Minibinder mutations against a Bacteroidales CRISPR-associated protein

The target was a CRISPR-associated protein from Bacteroidales, possibly a single domain of it.

Target sequence: MLINLSNHPYEKWDEKQKNTALNQFNSVVDIPFPEIDPMADTEEVASLATEYLLRCKVKLAASKDKSNALHISGEPCFLYQFVALAKEQQIDCVCSTTLRLVTNEGNIKTSIFQFVQFRNY

Starting binder sequence: GYKSQEAFDANVPRTFQVIHDEYQISSPEEQEALKASLEKALGIVKDEAELTAIRLFLAYVNQ

All structures and binding effects described here were computed, and none was measured.

Round 1 introduced L34D in helix 2 of the binder, where Leu34 rested against target Ala61 and Ala62. The variant was predicted to bind far worse than the starting design, which remained the template, meaning the best design so far. No reliable binding pose emerged. The small nonpolar alanine side chains probably offered nothing to repay the cost of burying a carboxylate.

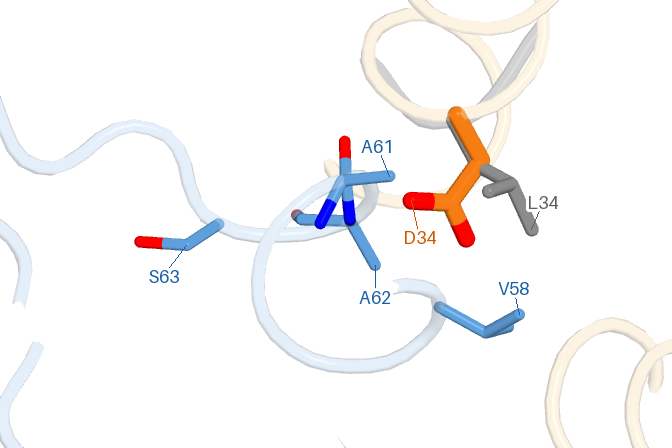
L34D overlaid on the earlier pose beside target Val58, Ala61, Ala62 and Ser63, with the old side chain gray, the new one orange and target residues blue. Each close-up shows one of several predicted models, with close polar atoms joined by dashes; the discussion ignores those that don't recur across predictions.

Round 2 tried A41D, also in helix 2, where the alanine had no consistent contact with the target. The result was a large predicted gain, and the variant became the template. Binder Asp41 formed a salt bridge with target Lys57, which already paired with binder Glu50. The pose shifted: binder Lys3 gained contacts with the target's Asp41 and Glu43, while helix 1 lost some packing on target Leu54 and Val58. A second acidic partner for Lys57 probably helped anchor the new arrangement.

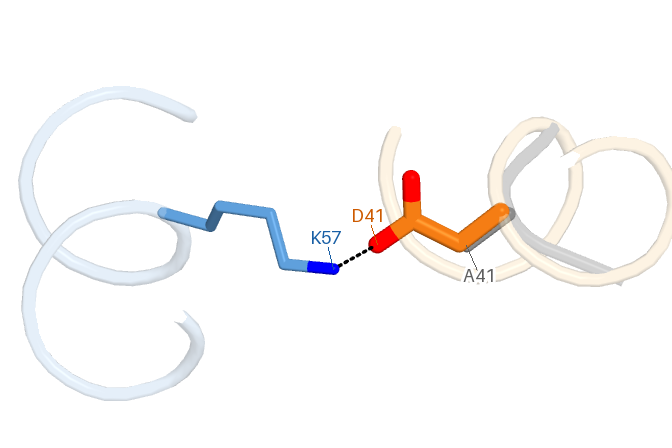
A41D and target Lys57, with the old binder overlaid on the new pose.

Round 3 combined E22V+D47N. Binder Glu22, in helix 1, lay against target Val58 and Lys59 and formed a salt bridge with the lysine, while the binder's loop residue Asp47 touched target Thr50. The pair scored far below the template. The binder repositioned, with Val22 on target Leu54, Asn47 making a backbone hydrogen bond to target Glu88, and Lys3 losing contacts with target Asp41 and Glu43. Removing the Lys59 bridge was a plausible cause, although this round could not separate the mutations.

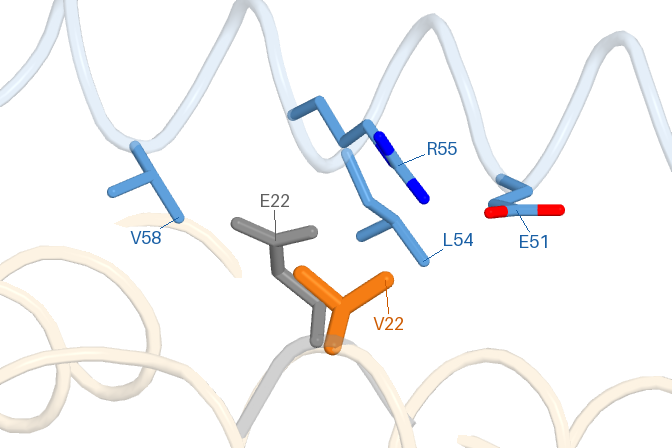
E22V near target Glu51, Leu54, Arg55 and Val58, with the old binder overlaid on the new pose.

In round 4, I44N replaced a helix 2 isoleucine that leaned on target Gln89. A large predicted loss followed. Asn44 hardly reached Gln89, and binder Val18 lost contact with target Glu51. Although glutamine is polar, this spot seemed to need nonpolar bulk, which may also have steadied the binder's fold.

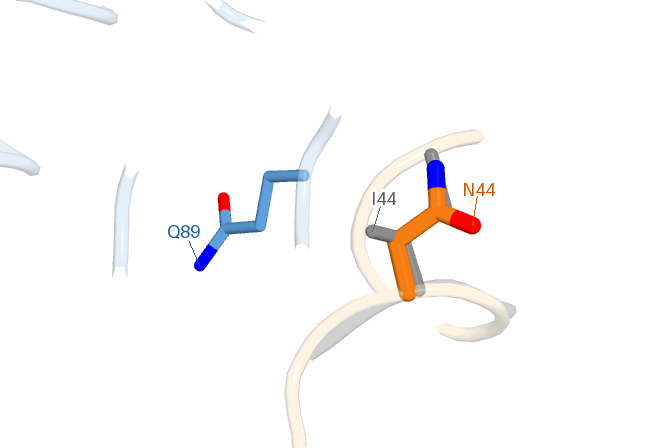
I44N beside target Gln89.

Round 5 tested N11F+S37Y. Binder Asn11, in helix 1, hydrogen-bonded to target Ser47, and Ser37, in helix 2, touched target Ala61. Predicted binding was essentially unchanged, so the template stayed. Phe11 spread over target Ser47, Thr50 and Glu51, and Tyr37 reached Lys57 as well as Ala61. The extra packing may only have offset the lost hydrogen bond and a lost contact between binder Arg14 and target Glu51.

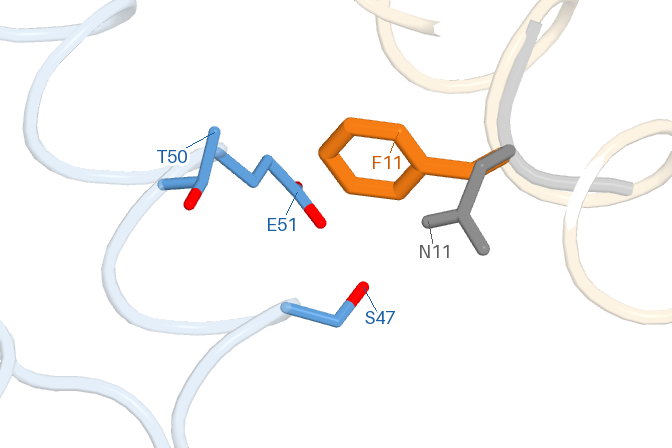
N11F beside target Ser47, Thr50 and Glu51.

Round 6 made E50S in helix 3, where the binder's glutamate formed a salt bridge with target Lys57. This variant was predicted to bind much worse. Ser50 only grazed target Thr50, and binder Lys3 and Asn11 lost contacts with target Glu43 and Ser47. The short, neutral serine could not keep the bridge, and binder Asp41 apparently could not compensate.

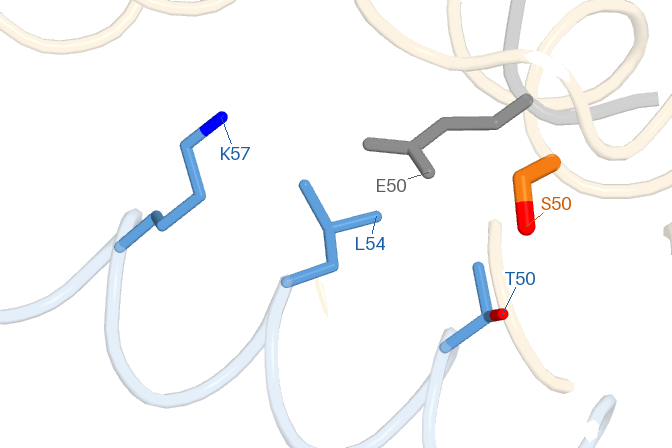
E50S near target Thr50, Leu54 and Lys57.

Round 7 paired N11Q+K40V, changing the binder asparagine that hydrogen-bonded to target Ser47 and a helix 2 lysine with no lasting target contact. The variant scored level with the template and was not kept. Gln11 retained the hydrogen bond and Val40 stayed out of the interface, which probably explained the small effect, although binder Arg14 and Val18 slipped off target Glu51.

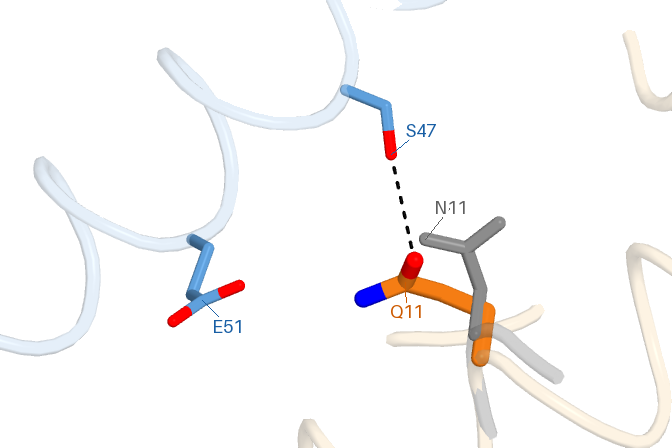
N11Q beside target Ser47 and Glu51.

Round 8 brought in T15L+Q31R. Binder Thr15, in helix 1, only brushed target Leu54, and Gln31, in helix 2, had no regular contact. The pair was predicted to bind better and became the template. Leu15 settled against target Thr50, Glu51 and Leu54, and binder Glu50 gained packing on Thr50, though Asn11 lost its hydrogen bond and Val18 its Glu51 contact. Arg31 remained clear of the target. Leucine's larger nonpolar surface was the likelier source of the gain, but neither mutation was tested alone.

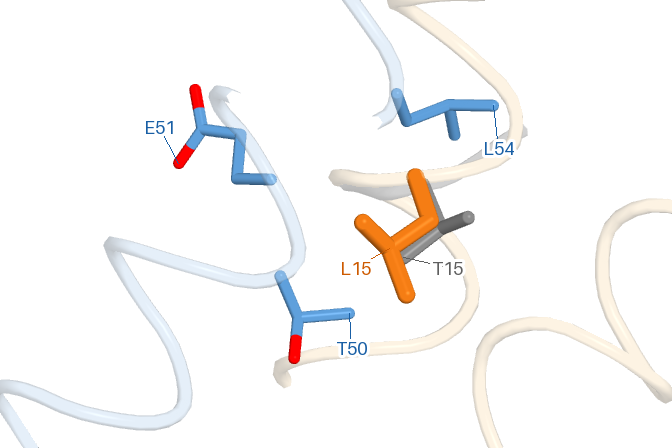
T15L beside target Thr50, Glu51 and Leu54.

Round 9 applied L15I+E50F. Binder Leu15 covered target Thr50, Glu51 and Leu54, while binder Glu50 touched Thr50 and paired with Lys57. Together the mutations gave a large predicted loss. Ile15 kept only the Glu51 contact, and Phe50 lay across Thr50, Glu51 and Leu54 with no salt bridge. The missing charge fitted the E50S result, though isoleucine's branching near the backbone may also have suited position 15 poorly.

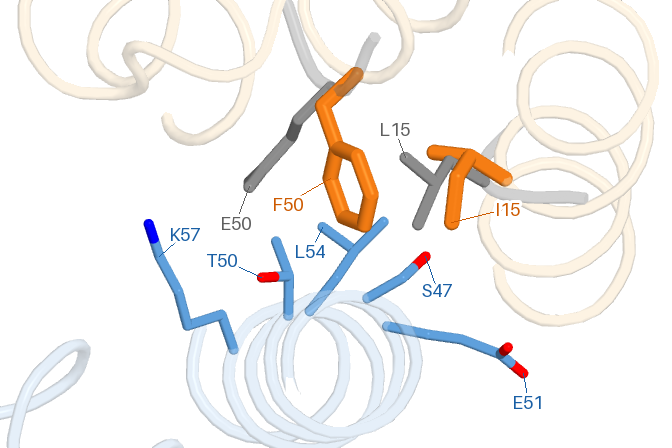
E50F and L15I near target Ser47, Thr50, Glu51, Leu54 and Lys57.

Round 10 used N11F+D47N. Binder Asn11 now had only a marginal contact with target Ser47, and binder Asp47 rested on target Thr50. There was no clear predicted change, and the template was retained. Phe11 touched Ser47 and Thr50, Asn47 kept its Thr50 contact, and binder Leu15 lost its own. The charge at binder position 47 thus looked dispensable, pointing to E22V as the likelier problem in round 3.

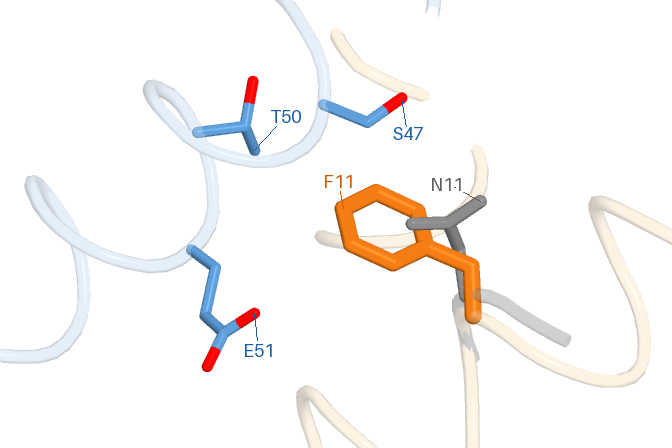
N11F near target Ser47, Thr50 and Glu51.

In round 11 the mutations were V18F+L34I. Binder Val18, in helix 1, sat on target Leu54 and Arg55, and binder Leu34 on Val58 and Ala61. The variant fell far below the template in predicted binding. Phe18 touched Glu51 and Arg55 but not Leu54, Ile34 kept only Val58, and binder Leu15 came off target Thr50. Both replacements were hydrophobic, so shape probably mattered, though either could have been responsible.

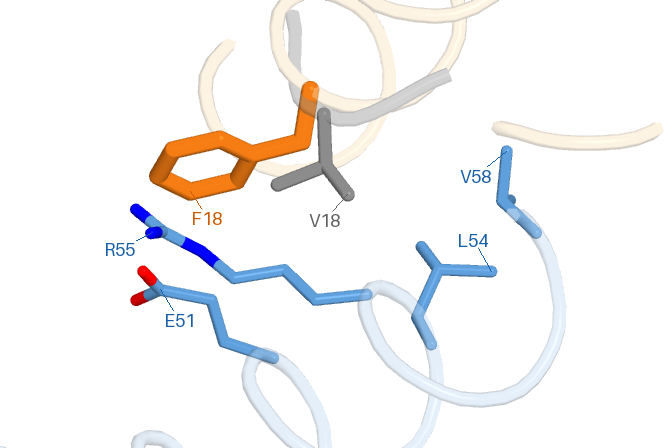
V18F near target Glu51, Leu54, Arg55 and Val58.

Round 12 tested L15E alone, replacing the binder leucine that lay on target Thr50, Glu51 and Leu54. The predicted loss was large, and the complex had no dependable pose. A glutamate here would give up nonpolar packing and bring negative charge close to target Glu51, both likely to be costly.

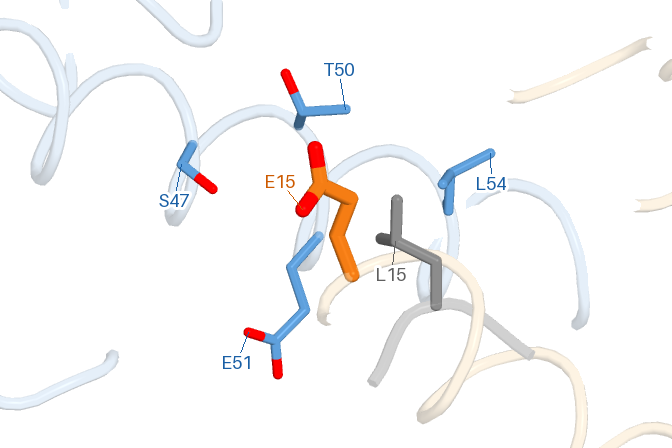
L15E near target Ser47, Thr50, Glu51 and Leu54.

Round 13 combined E29D+L51K. Binder Glu29, in helix 2, formed a salt bridge with target Lys64, while binder Leu51, in helix 3, made no persistent target contact. The variant scored about even with the template and was set aside. Neither new residue engaged the target, and the bridge from binder Lys46 to target Glu88 also disappeared. These charge pairs apparently contributed little, perhaps because water competes well for exposed charges.

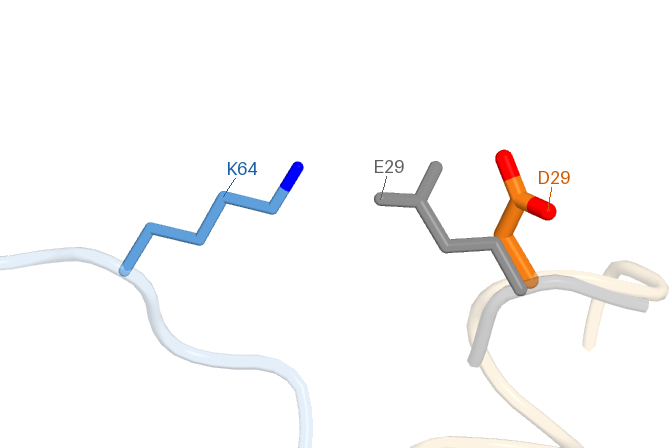
E29D and target Lys64.

Round 14 made R14K+E50K. Binder Arg14, in helix 1, leaned on target Glu51, and binder Glu50 contacted target Thr50 and Lys57. The pair was predicted to bind far worse. Lys14 had no stable contact, while Lys50 touched Thr50 and Leu54 and placed its positive charge near Lys57. Turning an attraction into a repulsion was the probable main cause.

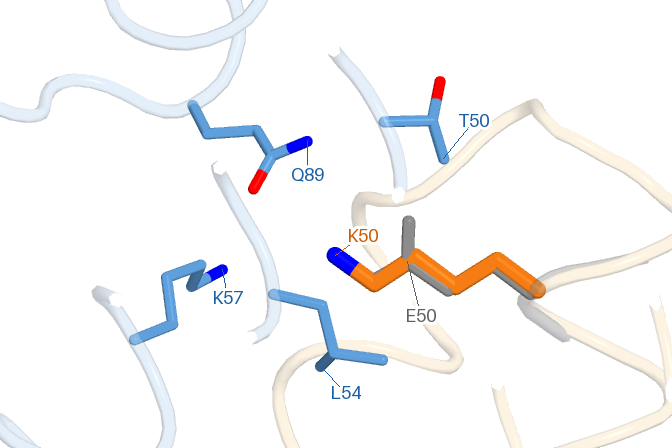
E50K near target Thr50, Leu54, Lys57 and Gln89.

Round 15 introduced H20D at a helix 1 position with no consistent target contact. It scored far below the template and yielded no trustworthy pose. Interface contacts did not explain this. Aspartate is a poor helix former and may have disturbed the binder's own structure.

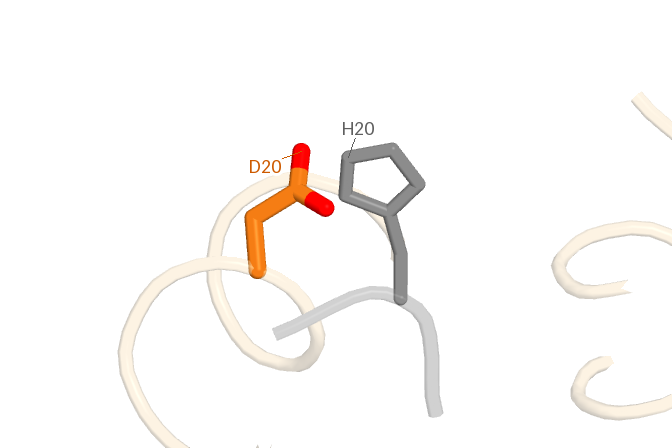
H20D overlaid on the earlier pose, with no target residue near enough to draw.

Round 16 tried I19E+K46H. Binder Ile19, in helix 1, touched target Leu54, and the binder's loop residue Lys46 packed and paired with target Glu88. The outcome was a large predicted loss, with no well-defined pose. Since the Glu88 bridge had vanished at little cost in round 13, a charge against nonpolar Leu54 was the stronger suspect, though it was not isolated.

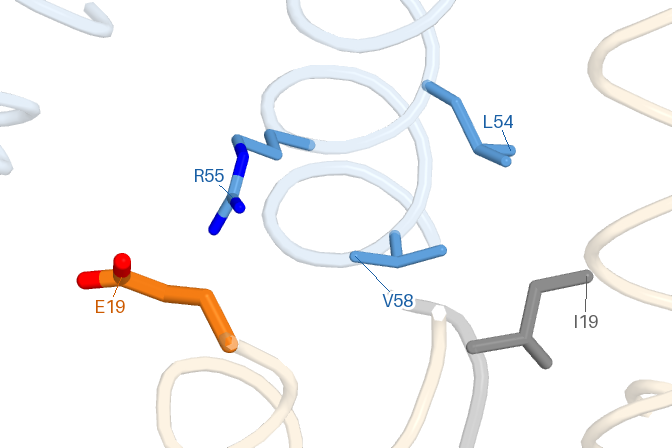
I19E overlaid on the earlier pose near target Leu54, Arg55 and Val58.

Round 17 paired N11Y+R14K in helix 1, where binder Asn11 skimmed target Ser47 and Arg14 touched target Glu51. Predicted binding stayed about the same, and so did the template. Tyr11 packed against Ser47 and hydrogen-bonded to the target backbone at Ser47 and Glu51, while Lys14 disengaged and binder Leu15 lost Thr50. The tolerance of R14K here supported E50K as the main cause in round 14.

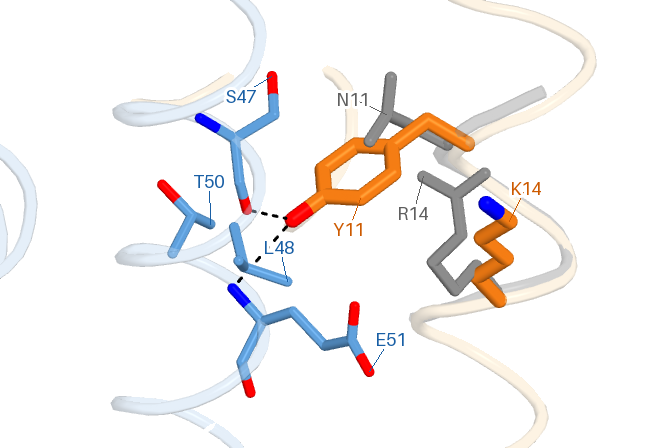
N11Y and R14K near target Ser47, Leu48, Thr50 and Glu51.

Round 18 tested E30P+E50M. Binder Glu30, in helix 2, rested on target Ala62, and binder Glu50 touched target Thr50 and bridged to Lys57. The variant was predicted to bind much worse. Pro30 kept the Ala62 contact, and Met50 reached target Thr50, Leu53, Leu54 and Leu85 in a shifted pose, with binder Lys3 leaving target Asp41 and Glu43. Added nonpolar contact again seemed no substitute for the salt bridge, though proline may also have strained the helix.

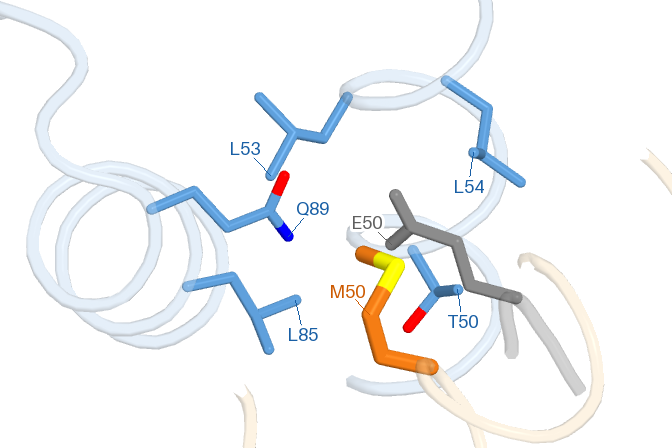
E50M near target Thr50, Leu53, Leu54, Leu85 and Gln89, with the old binder overlaid on the new pose.

The best design overall was the round 8 template, carrying T15L+Q31R+A41D. It was predicted to bind far better than the starting design, with a confidently modelled interface.

Final binder sequence: GYKSQEAFDANVPRLFQVIHDEYQISSPEEREALKASLEKDLGIVKDEAELTAIRLFLAYVNQ

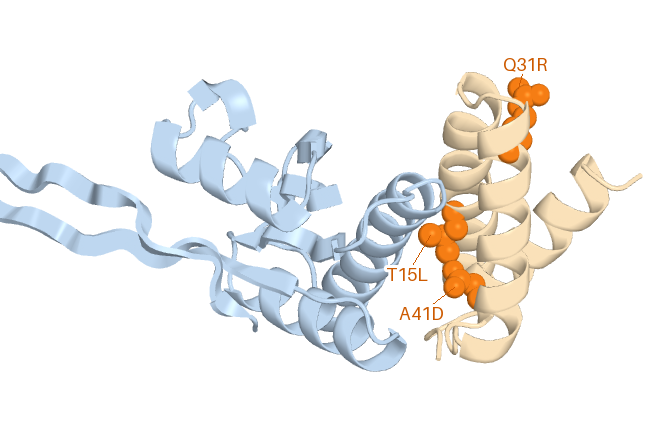
The final complex, with the target pale blue, the binder pale orange and side chains that differ from the start as orange spheres.

The predictions favored acidic residues at binder positions 41 and 50, both paired with target Lys57. Every variant that replaced Glu50 scored far lower, even with added packing. They also favored aliphatic side chains along the target helix: binder Leu15, Val18 and Ile19 around target Leu54, and binder Leu34 on target Val58 and Ala61. Binder Ile44 against target Gln89 was preferred to asparagine, and the bridge from binder Glu22 to target Lys59 appeared worth keeping.

Binder position 11 accepted amide and aromatic side chains without clear benefit, and the bridges to target Lys64 and Glu88 looked optional. The predictions argued against acidic residues at binder positions 15, 20, 34 and probably 19, against positive charge beside target Lys57, and against assuming that one hydrophobic shape could stand in for another in the closely packed positions.